# Shaping a nanobody against a DUF3299 protein

The target is a DUF3299 domain-containing protein from Acetobacteraceae. The site considered here combines a helical stretch, a strand and neighboring loops.

Target sequence, possibly a single domain: MTARMAAMFGLVLVAAGAAAAQEGELWEPATTTAMAITGRVTFAPDRITFGNRASLPLEPAGEIPNFRAEGQRVTAALYRVTEPANPVLLRGSRLCAQGRPVRAIVVWQPPPIGAAPPGPSRAMAAFSSQTTPQEAEAAGSCGTFHYEVPQPRGPR

Starting binder, a 120-residue nanobody: QVQLQESGGGLVQPGGSLRLSCTASESNIEIIFMGWYRQISGKERELVARIFNAGSQIDYSDSVKGRFTITRDNTKNTVYLQMNSLKRGDTAVYYCNALIFYSERYRDIWGQGTQVTVSS

This is the structural model for those sequences.
Amino acid sequence: MTARMAAMFGLVLVAAGAAAAQEGELWEPATTTAMAITGRVTFAPDRITFGNRASLPLEPAGEIPNFRAEGQRVTAALYRVTEPANPVLLRGSRLCAQGRPVRAIVVWQPPPIGAAPPGPSRAMAAFSSQTTPQEAEAAGSCGTFHYEVPQPRGPR
Amino acid sequence: QVQLQESGGGLVQPGGSLRLSCTASESNIEIIFMGWYRQISGKERELVARIFNAGSQIDYSDSVKGRFTITRDNTKNTVYLQMNSLKRGDTAVYYCNALIFYSERYRDIWGQGTQVTVSS
């Protein structure tokens, strides 16, 4: 019954957004793409902040049921970038091609692969189109980035 | 359709040396980094060395620092891994890996792997 804990996916982010805009969910890079381009991400429903402190303002724009990512179907969260931009990130990189502002970010939790990490996984895709995408590689996709949410250490 | 073409693996005695090379097949790509991972039998694939094009940052795993050297030839989209003072524990399949920006998106690409065996 409580398995609708999409809460940890969407509701946790919503709950954190109001009280802890500066304390959004911390995403550690899980792939070399995320490490090289974005670094550590702080994600809140109203703002995503990248490892070099560049940020994009966001507005939640609903869910995408059956969003296709990496051969799987997931419920993803759609965020519109309220001030579209394509800021410089780590090592002079950007999320999208030069001249293509980021207009939307889609976030999902990838299914586990092999040995499950200790904490939840996060993935995002950035888009230069505001058309609601049905898959991570839809038109206007700039790439997909993977992360893990750190778990608190147990007592010692 | 960008492919990584690897060469240089083989059999070598402990204390010996090998040089791996890896070339990206397309000339009109933006390379973010190129490098090498390895998979030791029974273990997860791990970083060996990586060189970034911007800023020339180089990452090495602790297990290879001082013994392995990665270098880049940007005129050929090629990286080399000079592996010196090889040990039995370096026996693995070595995979070239690159992050590129091609056809308007980031792509993480891998070679097919080349076996390095350190054995007497």
């Amino acid at each position: 019954m409580t398995a609708r804990m999409a809460a940890m996916f969407g509701l946790v982010l919503v709950a954190a957004g109001a009280a802890a805009a500066q304390e959004g969910e911390l995403w550690e890079p899980a792939t070399t793409t995320a490490m090289a381009i974005t670094g550590r991400v702080t994600f809140a429903p109203d703002r995503i902040t990248f490892g070099n402190r560049a940020s994009l303002p966001l507005e939640p724009a609903g869910e995408i049921p059956n969003f296709r990512a990496e051969g799987q179907r997931v419920t993803a969260a759609l965020y519109r970038v309220t001030e579209p931009a394509n800021p410089v990130l780590l090592r002079g990189s950007r999320l999208c091609a030069q001249g293509r502002p980021v207009r939307a970010i889609v976030v999902w939790q990838p299914p586990p692969i092999g040995a499950a990490p200790p904490g939840p996984s996060r993935a995002m895709a950035a888009f230069s189109s505001q058309t609601t995408p049905q898959e991570a590689e839809a038109a206007g996709s700039c790439g997909t980035f993977h992360y893990e949410v750190p778990q608190p250490r147990g007592p010692r | 359709q960008v492919q990584l073409q690897e060469s240089g693996g083989g059999l070598v005695q402990p204390g010996g040396s090998l040089r791996l090379s890896c070339t990206a097949s397309e000339s009109n790509i933006e390379i973010i980094f190129m490098g090498w991972y390895r998979q030791i039998s029974g273990k997860e694939r791990e970083l060996v060395a990586r060189i970034f094009n911007a800023g020339s940052q180089i990452d090495y795993s602790d297990s290879v620092k001082g013994r392995f050297t990665i270098t880049r030839d940007n005129t050929k989209n090629t990286v080399y891994l000079q592996m010196n003072s090889l040990k039995r524990g370096d026996t693995a399949v070595y995979y070239c890996n690159a992050l590129i920006f091609y056809s308007e998106r980031y792509r993480d690409i891998w070679g097919q792997g080349t076996q390095v065996t350190v054995s007497s």

Numbering runs sequentially along each chain and follows no antibody scheme. All structures and binding outcomes here are computed predictions, not measurements. Each design is built from and compared with the running best, initially the starting nanobody.

## F52W and R105N

Binder F52, in CDR2, rests against target M35 and R91. Binder R105, in CDR3, touches target E137 and hydrogen-bonds to S141. The predicted effect of changing both is a looser hold.

No reliable complex emerges. Tryptophan may be too bulky or asparagine too short, but the effects cannot be separated.

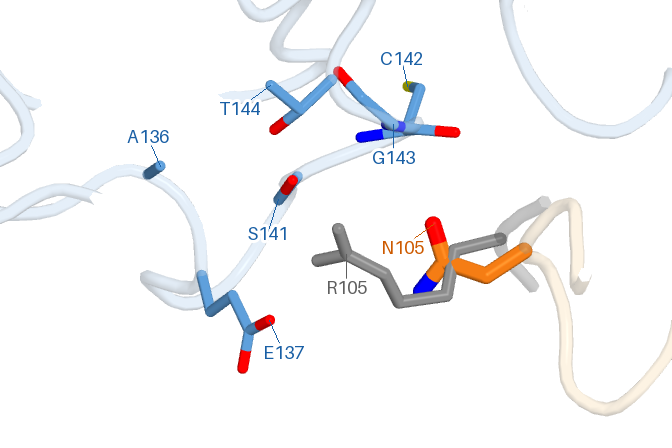
R105N beside target E137 and S141, with the old side chain gray, the new one orange and target residues blue. These views use one predicted model apiece and draw its polar contacts as dashes; a bond that most other predictions lack is treated as absent in the text.

## F101N and E104D

In CDR3, binder F101 touches target A97, and binder E104 forms a salt bridge with target R100. Should the binder carry both mutations, its affinity is expected to fall.

Its placement becomes uncertain. Asparagine gives up a nonpolar ring, and the shorter aspartate may struggle to reach target R100.

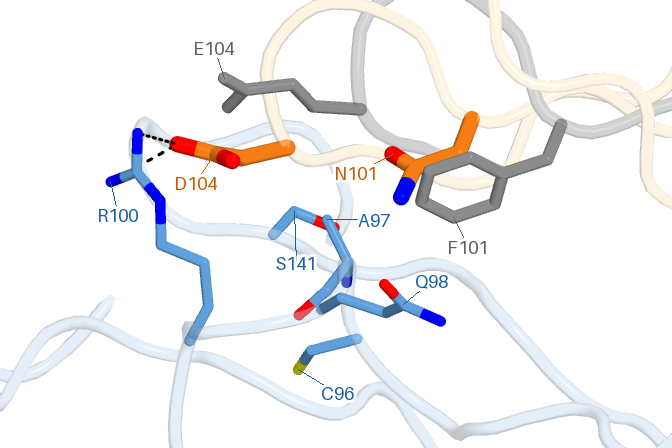
F101N and E104D near target C96, A97 and R100.

## G55D

Binder G55, in CDR2, has no consistent contact with the target. All told, the G55D variant is predicted to bind far more strongly, and it becomes the running best.

The aspartate lies against target R91 and forms a salt bridge, although binder R105 loses its packing against target E137. The gain probably comes from offering arginine an opposite charge where glycine had no side chain.

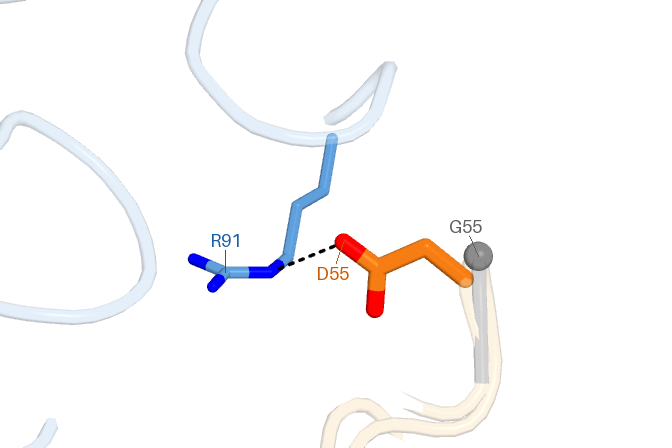
G55D beside target R91.

## F33Y and F52Y

Binder F33, in CDR1, lies against target T32 and A36, while binder F52 covers target M35, A36 and R91. The computed verdict on adding a hydroxyl to each ring is reduced binding.

Binder Y33 keeps its neighbors and hydrogen-bonds to target T32, but binder Y52 retains only target R91. Binder Y106 also leaves target T33. Lost helix packing may outweigh the new bond.

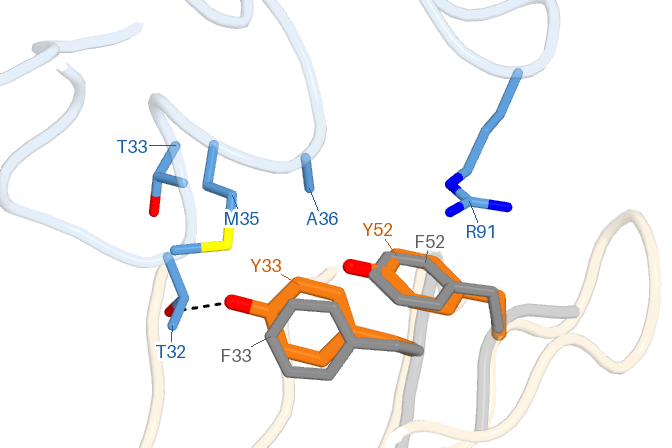
F33Y and F52Y with target T32, M35, A36 and R91.

## F101G and Y106R

Binder F101 touches target A97. Binder Y106, also in CDR3, nestles among target T33, I37, L95 and F145 and hydrogen-bonds to the R94 backbone. In this variant, the modelled hold is weaker.

The nanobody docks differently. Its R106 forms a salt bridge with target E70 and touches P110, I113 and H146, while its G101 grazes target I113. A charged side chain probably suits tyrosine's largely nonpolar niche poorly, though losing phenylalanine may also contribute.

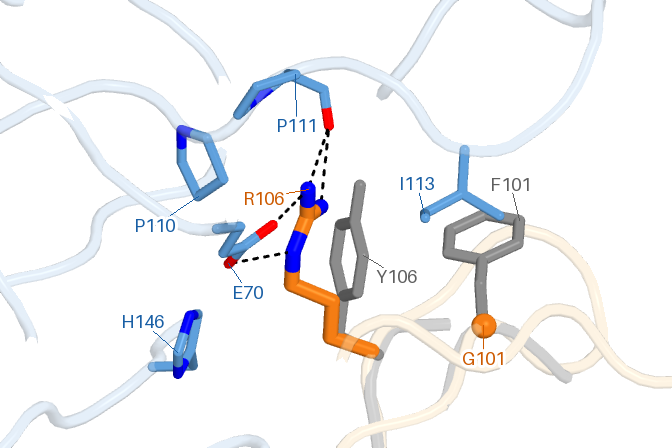
F101G and Y106R near target E70, I113 and H146, with the old binder overlaid on the new pose.

## F33R

This mutation replaces only the binder ring that meets target T32 and A36. The predicted effect is a far looser hold.

No dependable pose is found. These small, uncharged helix residues offer arginine no countercharge, which suggests a preference for a nonpolar partner.

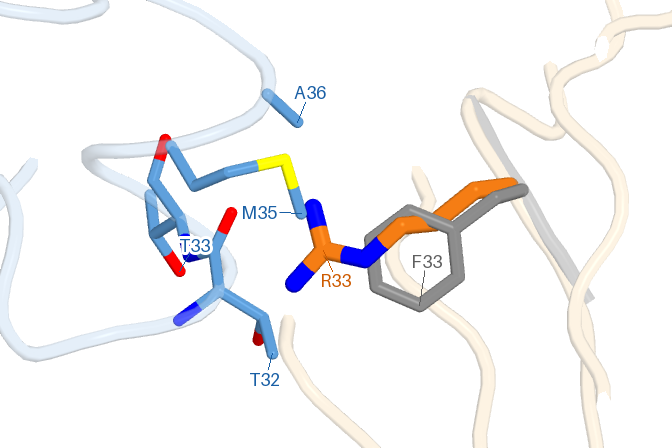
F33R overlaid on the earlier pose, near target T32 and A36.

## F33D and F52Y

Binder F33 and F52 together cover target T32, M35, A36 and R91. Should the binder carry aspartate and tyrosine in their place, its predicted affinity drops sharply.

The binding geometry is unresolved. Burying a carboxylate against the helix is plausibly costly, but the tyrosine may share the blame.

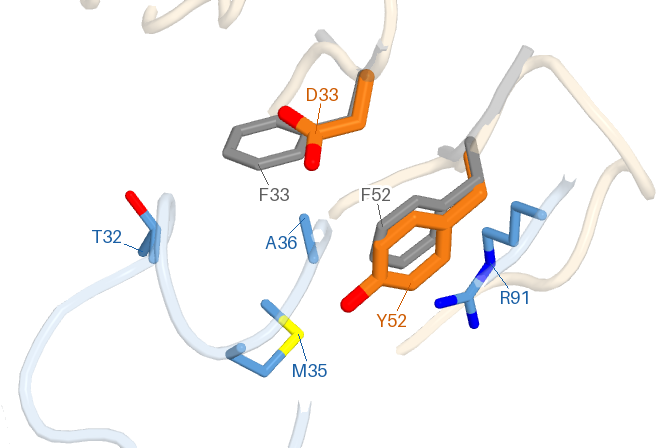
F33D and F52Y overlaid on the earlier pose, near target T32, M35, A36 and R91.

## Q57D

Binder Q57, in CDR2, hydrogen-bonds to target R91. All told, the Q57D variant is predicted to bind about as well, so glutamine stays.

A salt bridge replaces the hydrogen bond, CDR3 gains packing against target C96 and R100, and binder F52 loses target A36. With binder D55 already paired to the arginine, another acid may add little.

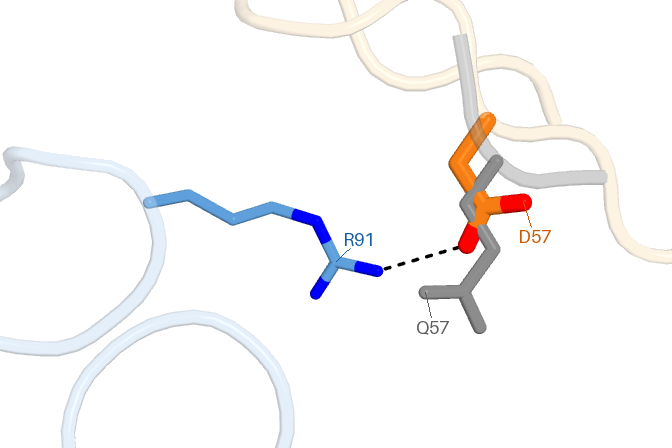
Q57D beside target R91.

## L99N and R105H

Binder L99, in CDR3, contacts target T33 and I37. Binder R105 now forms a salt bridge with target E137 and a hydrogen bond with S141. The computed verdict on the pair is greatly reduced binding.

No trustworthy arrangement results. Asparagine may spoil nonpolar packing, while histidine lacks arginine's reach and dependable charge.

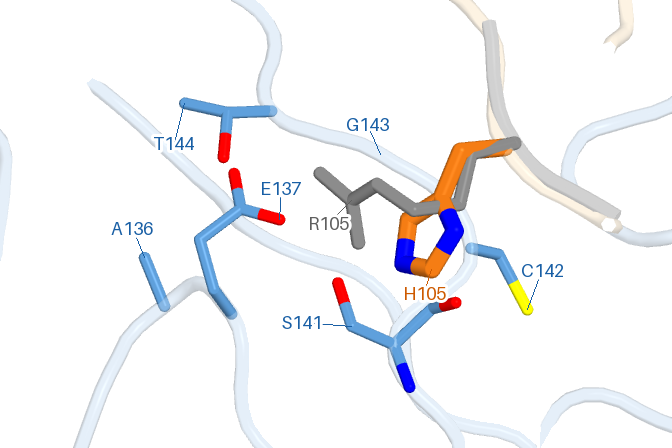
R105H near target E137 and S141.

## F33R and Y106F

Binder F33 meets target T32 and A36, while binder Y106 fills its niche and bonds to the backbone of target R94. In this variant, the predicted hold is far weaker.

The nanobody cannot be placed reliably. F33R alone has a similar effect, so the value of the tyrosine hydroxyl remains unknown.

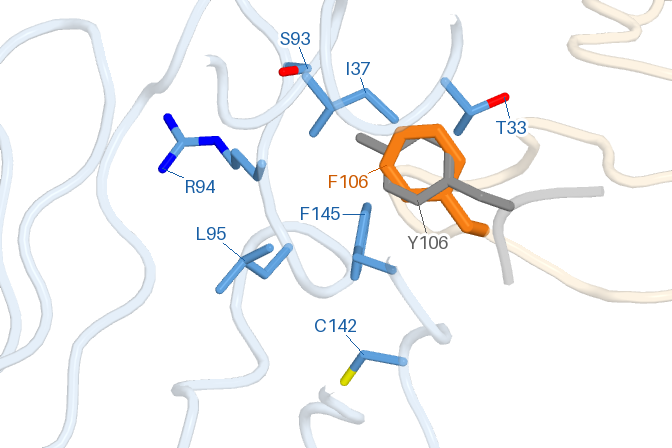
Y106F among target I37, R94, L95 and F145.

## E30K and F33L

In CDR1, binder E30 makes no lasting target contact, while F33 touches target T32 and A36. The predicted effect of mutating both is a tighter hold, and both join G55D in the running best.

Binder K30 likewise finds no steady partner, and L33 keeps only target T32. Binder L99 now touches that threonine, framework Y37 hydrogen-bonds to it, and binder F101 reaches target C96. The smaller, still nonpolar leucine may let its neighbors settle closer, although the charge reversal could also matter.

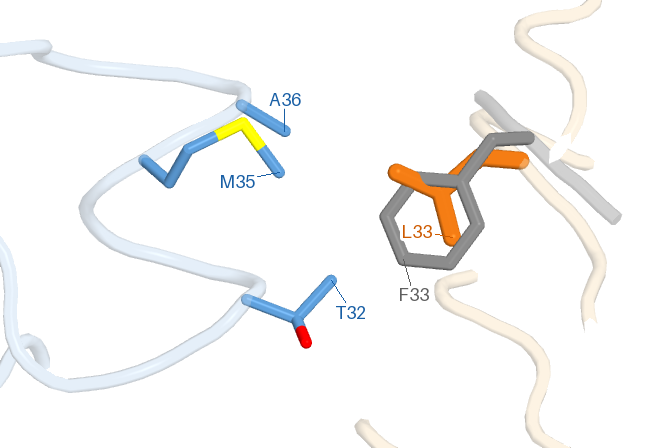
F33L near target T32, M35 and A36.

## F52D

Binder F52 spans target M35, A36 and R91. Should aspartate replace it, affinity is expected to fall steeply.

Binder D52 forms a salt bridge with target R91 but leaves the helix, and binder L33, Y37 and R50 lose helix contacts too. The charge pair apparently cannot replace the ring's nonpolar packing.

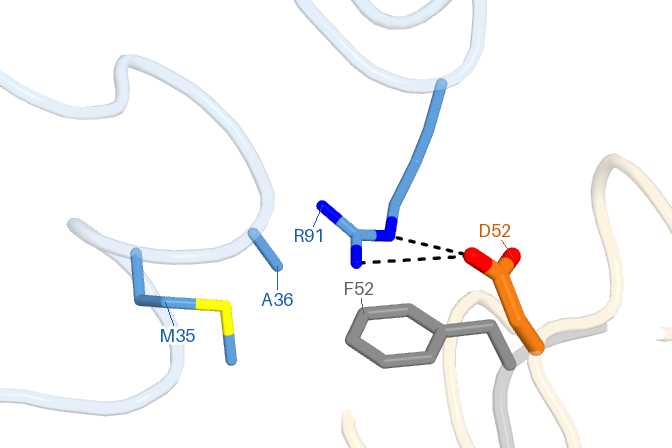
F52D with target M35, A36 and R91.

## I100V and D108E

In CDR3, binder I100 has no stable target contact, and D108 only brushes target T32 and T33. All told, this variant is predicted to bind more strongly, and both mutations enter the running best.

Binder V100 still lacks a steady partner. Binder E108, however, hydrogen-bonds to the backbone of target T32 and T33 and to the T33 side chain. Its extra methylene probably brings the carboxylate within reach of the helix's start, where exposed backbone amides welcome an acid. A contribution from valine cannot be excluded.

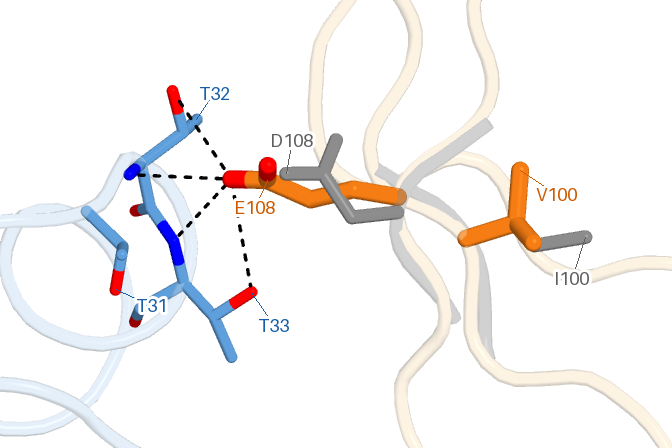
I100V and D108E with target T31, T32 and T33.

## F52A

Binder F52 still rests against target M35, A36 and R91. The computed verdict on trimming it to alanine is greatly reduced binding.

Alanine scarcely reaches target R91, and binder D55 and Q57 lose their bonds to that residue. The ring therefore seems both to cover the helix and to position the arginine for its polar partners.

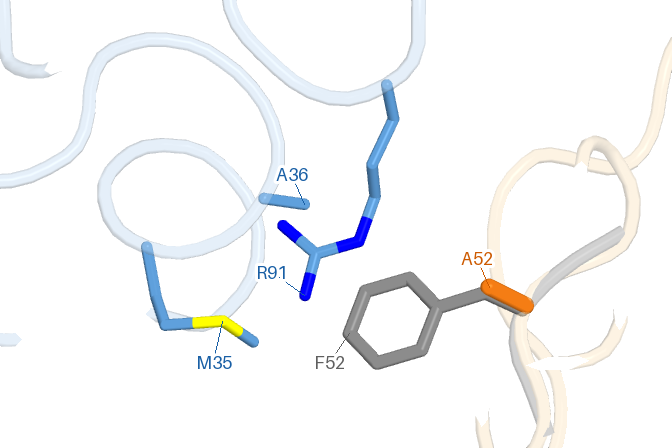
F52A with target M35, A36 and R91.

## I32V and R50P

Binder I32, in CDR1, lightly touches target A36 and I37, and binder R50, in CDR2, leans on target M35. In this variant, the modelled hold is far weaker.

No clear binding mode emerges. Proline may distort the backbone leading into CDR2, but neither mutation is tested alone.

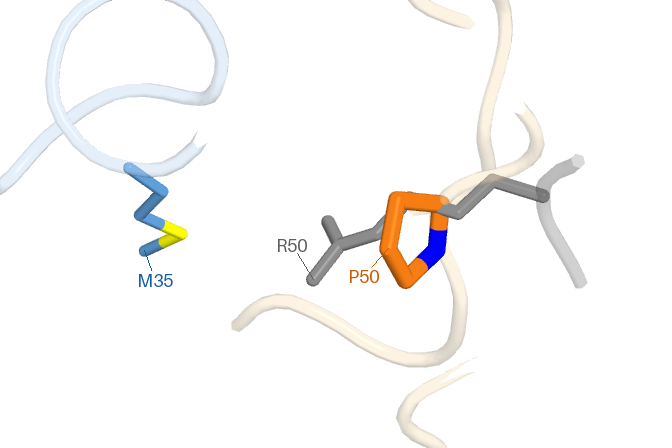
R50P beside target M35.

## What the target wants

The best design overall carries E30K, F33L, G55D, I100V and D108E. Its interface is confidently modelled, and it is predicted to bind far better than the starting nanobody.

Final sequence: QVQLQESGGGLVQPGGSLRLSCTASESNIKIILMGWYRQISGKERELVARIFNADSQIDYSDSVKGRFTITRDNTKNTVYLQMNSLKRGDTAVYYCNALVFYSERYREIWGQGTQVTVSS

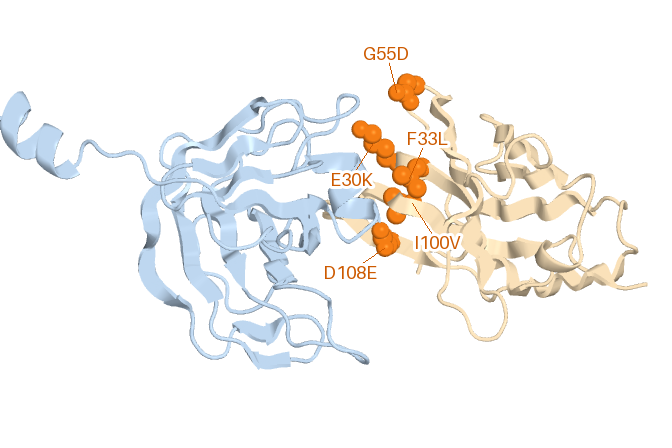
The final complex, with the target pale blue, the binder pale orange and mutated side chains as orange spheres.

The predictions favor nonpolar cover for the target helix, edged by well-placed charges. The clearest evidence lies in CDR2, where binder F52 spans the helix and target R91, and binder D55 pairs with that arginine. Either glutamine or aspartate serves at binder position 57.

With less certainty, because the mutations come in pairs, they favor leucine at binder positions 33 and 99, glutamate at 108 to reach the helix backbone, and aromatic rings at 101 and 106. They also favor keeping the long, charged binder residues E104 and R105 opposite target R100 and E137.

They disfavor charge at binder position 33, small or acidic residues at 52, and possibly proline at 50 or arginine at 106. A new salt bridge is predicted to help most where it adds a contact and leaves the nonpolar core of the interface intact.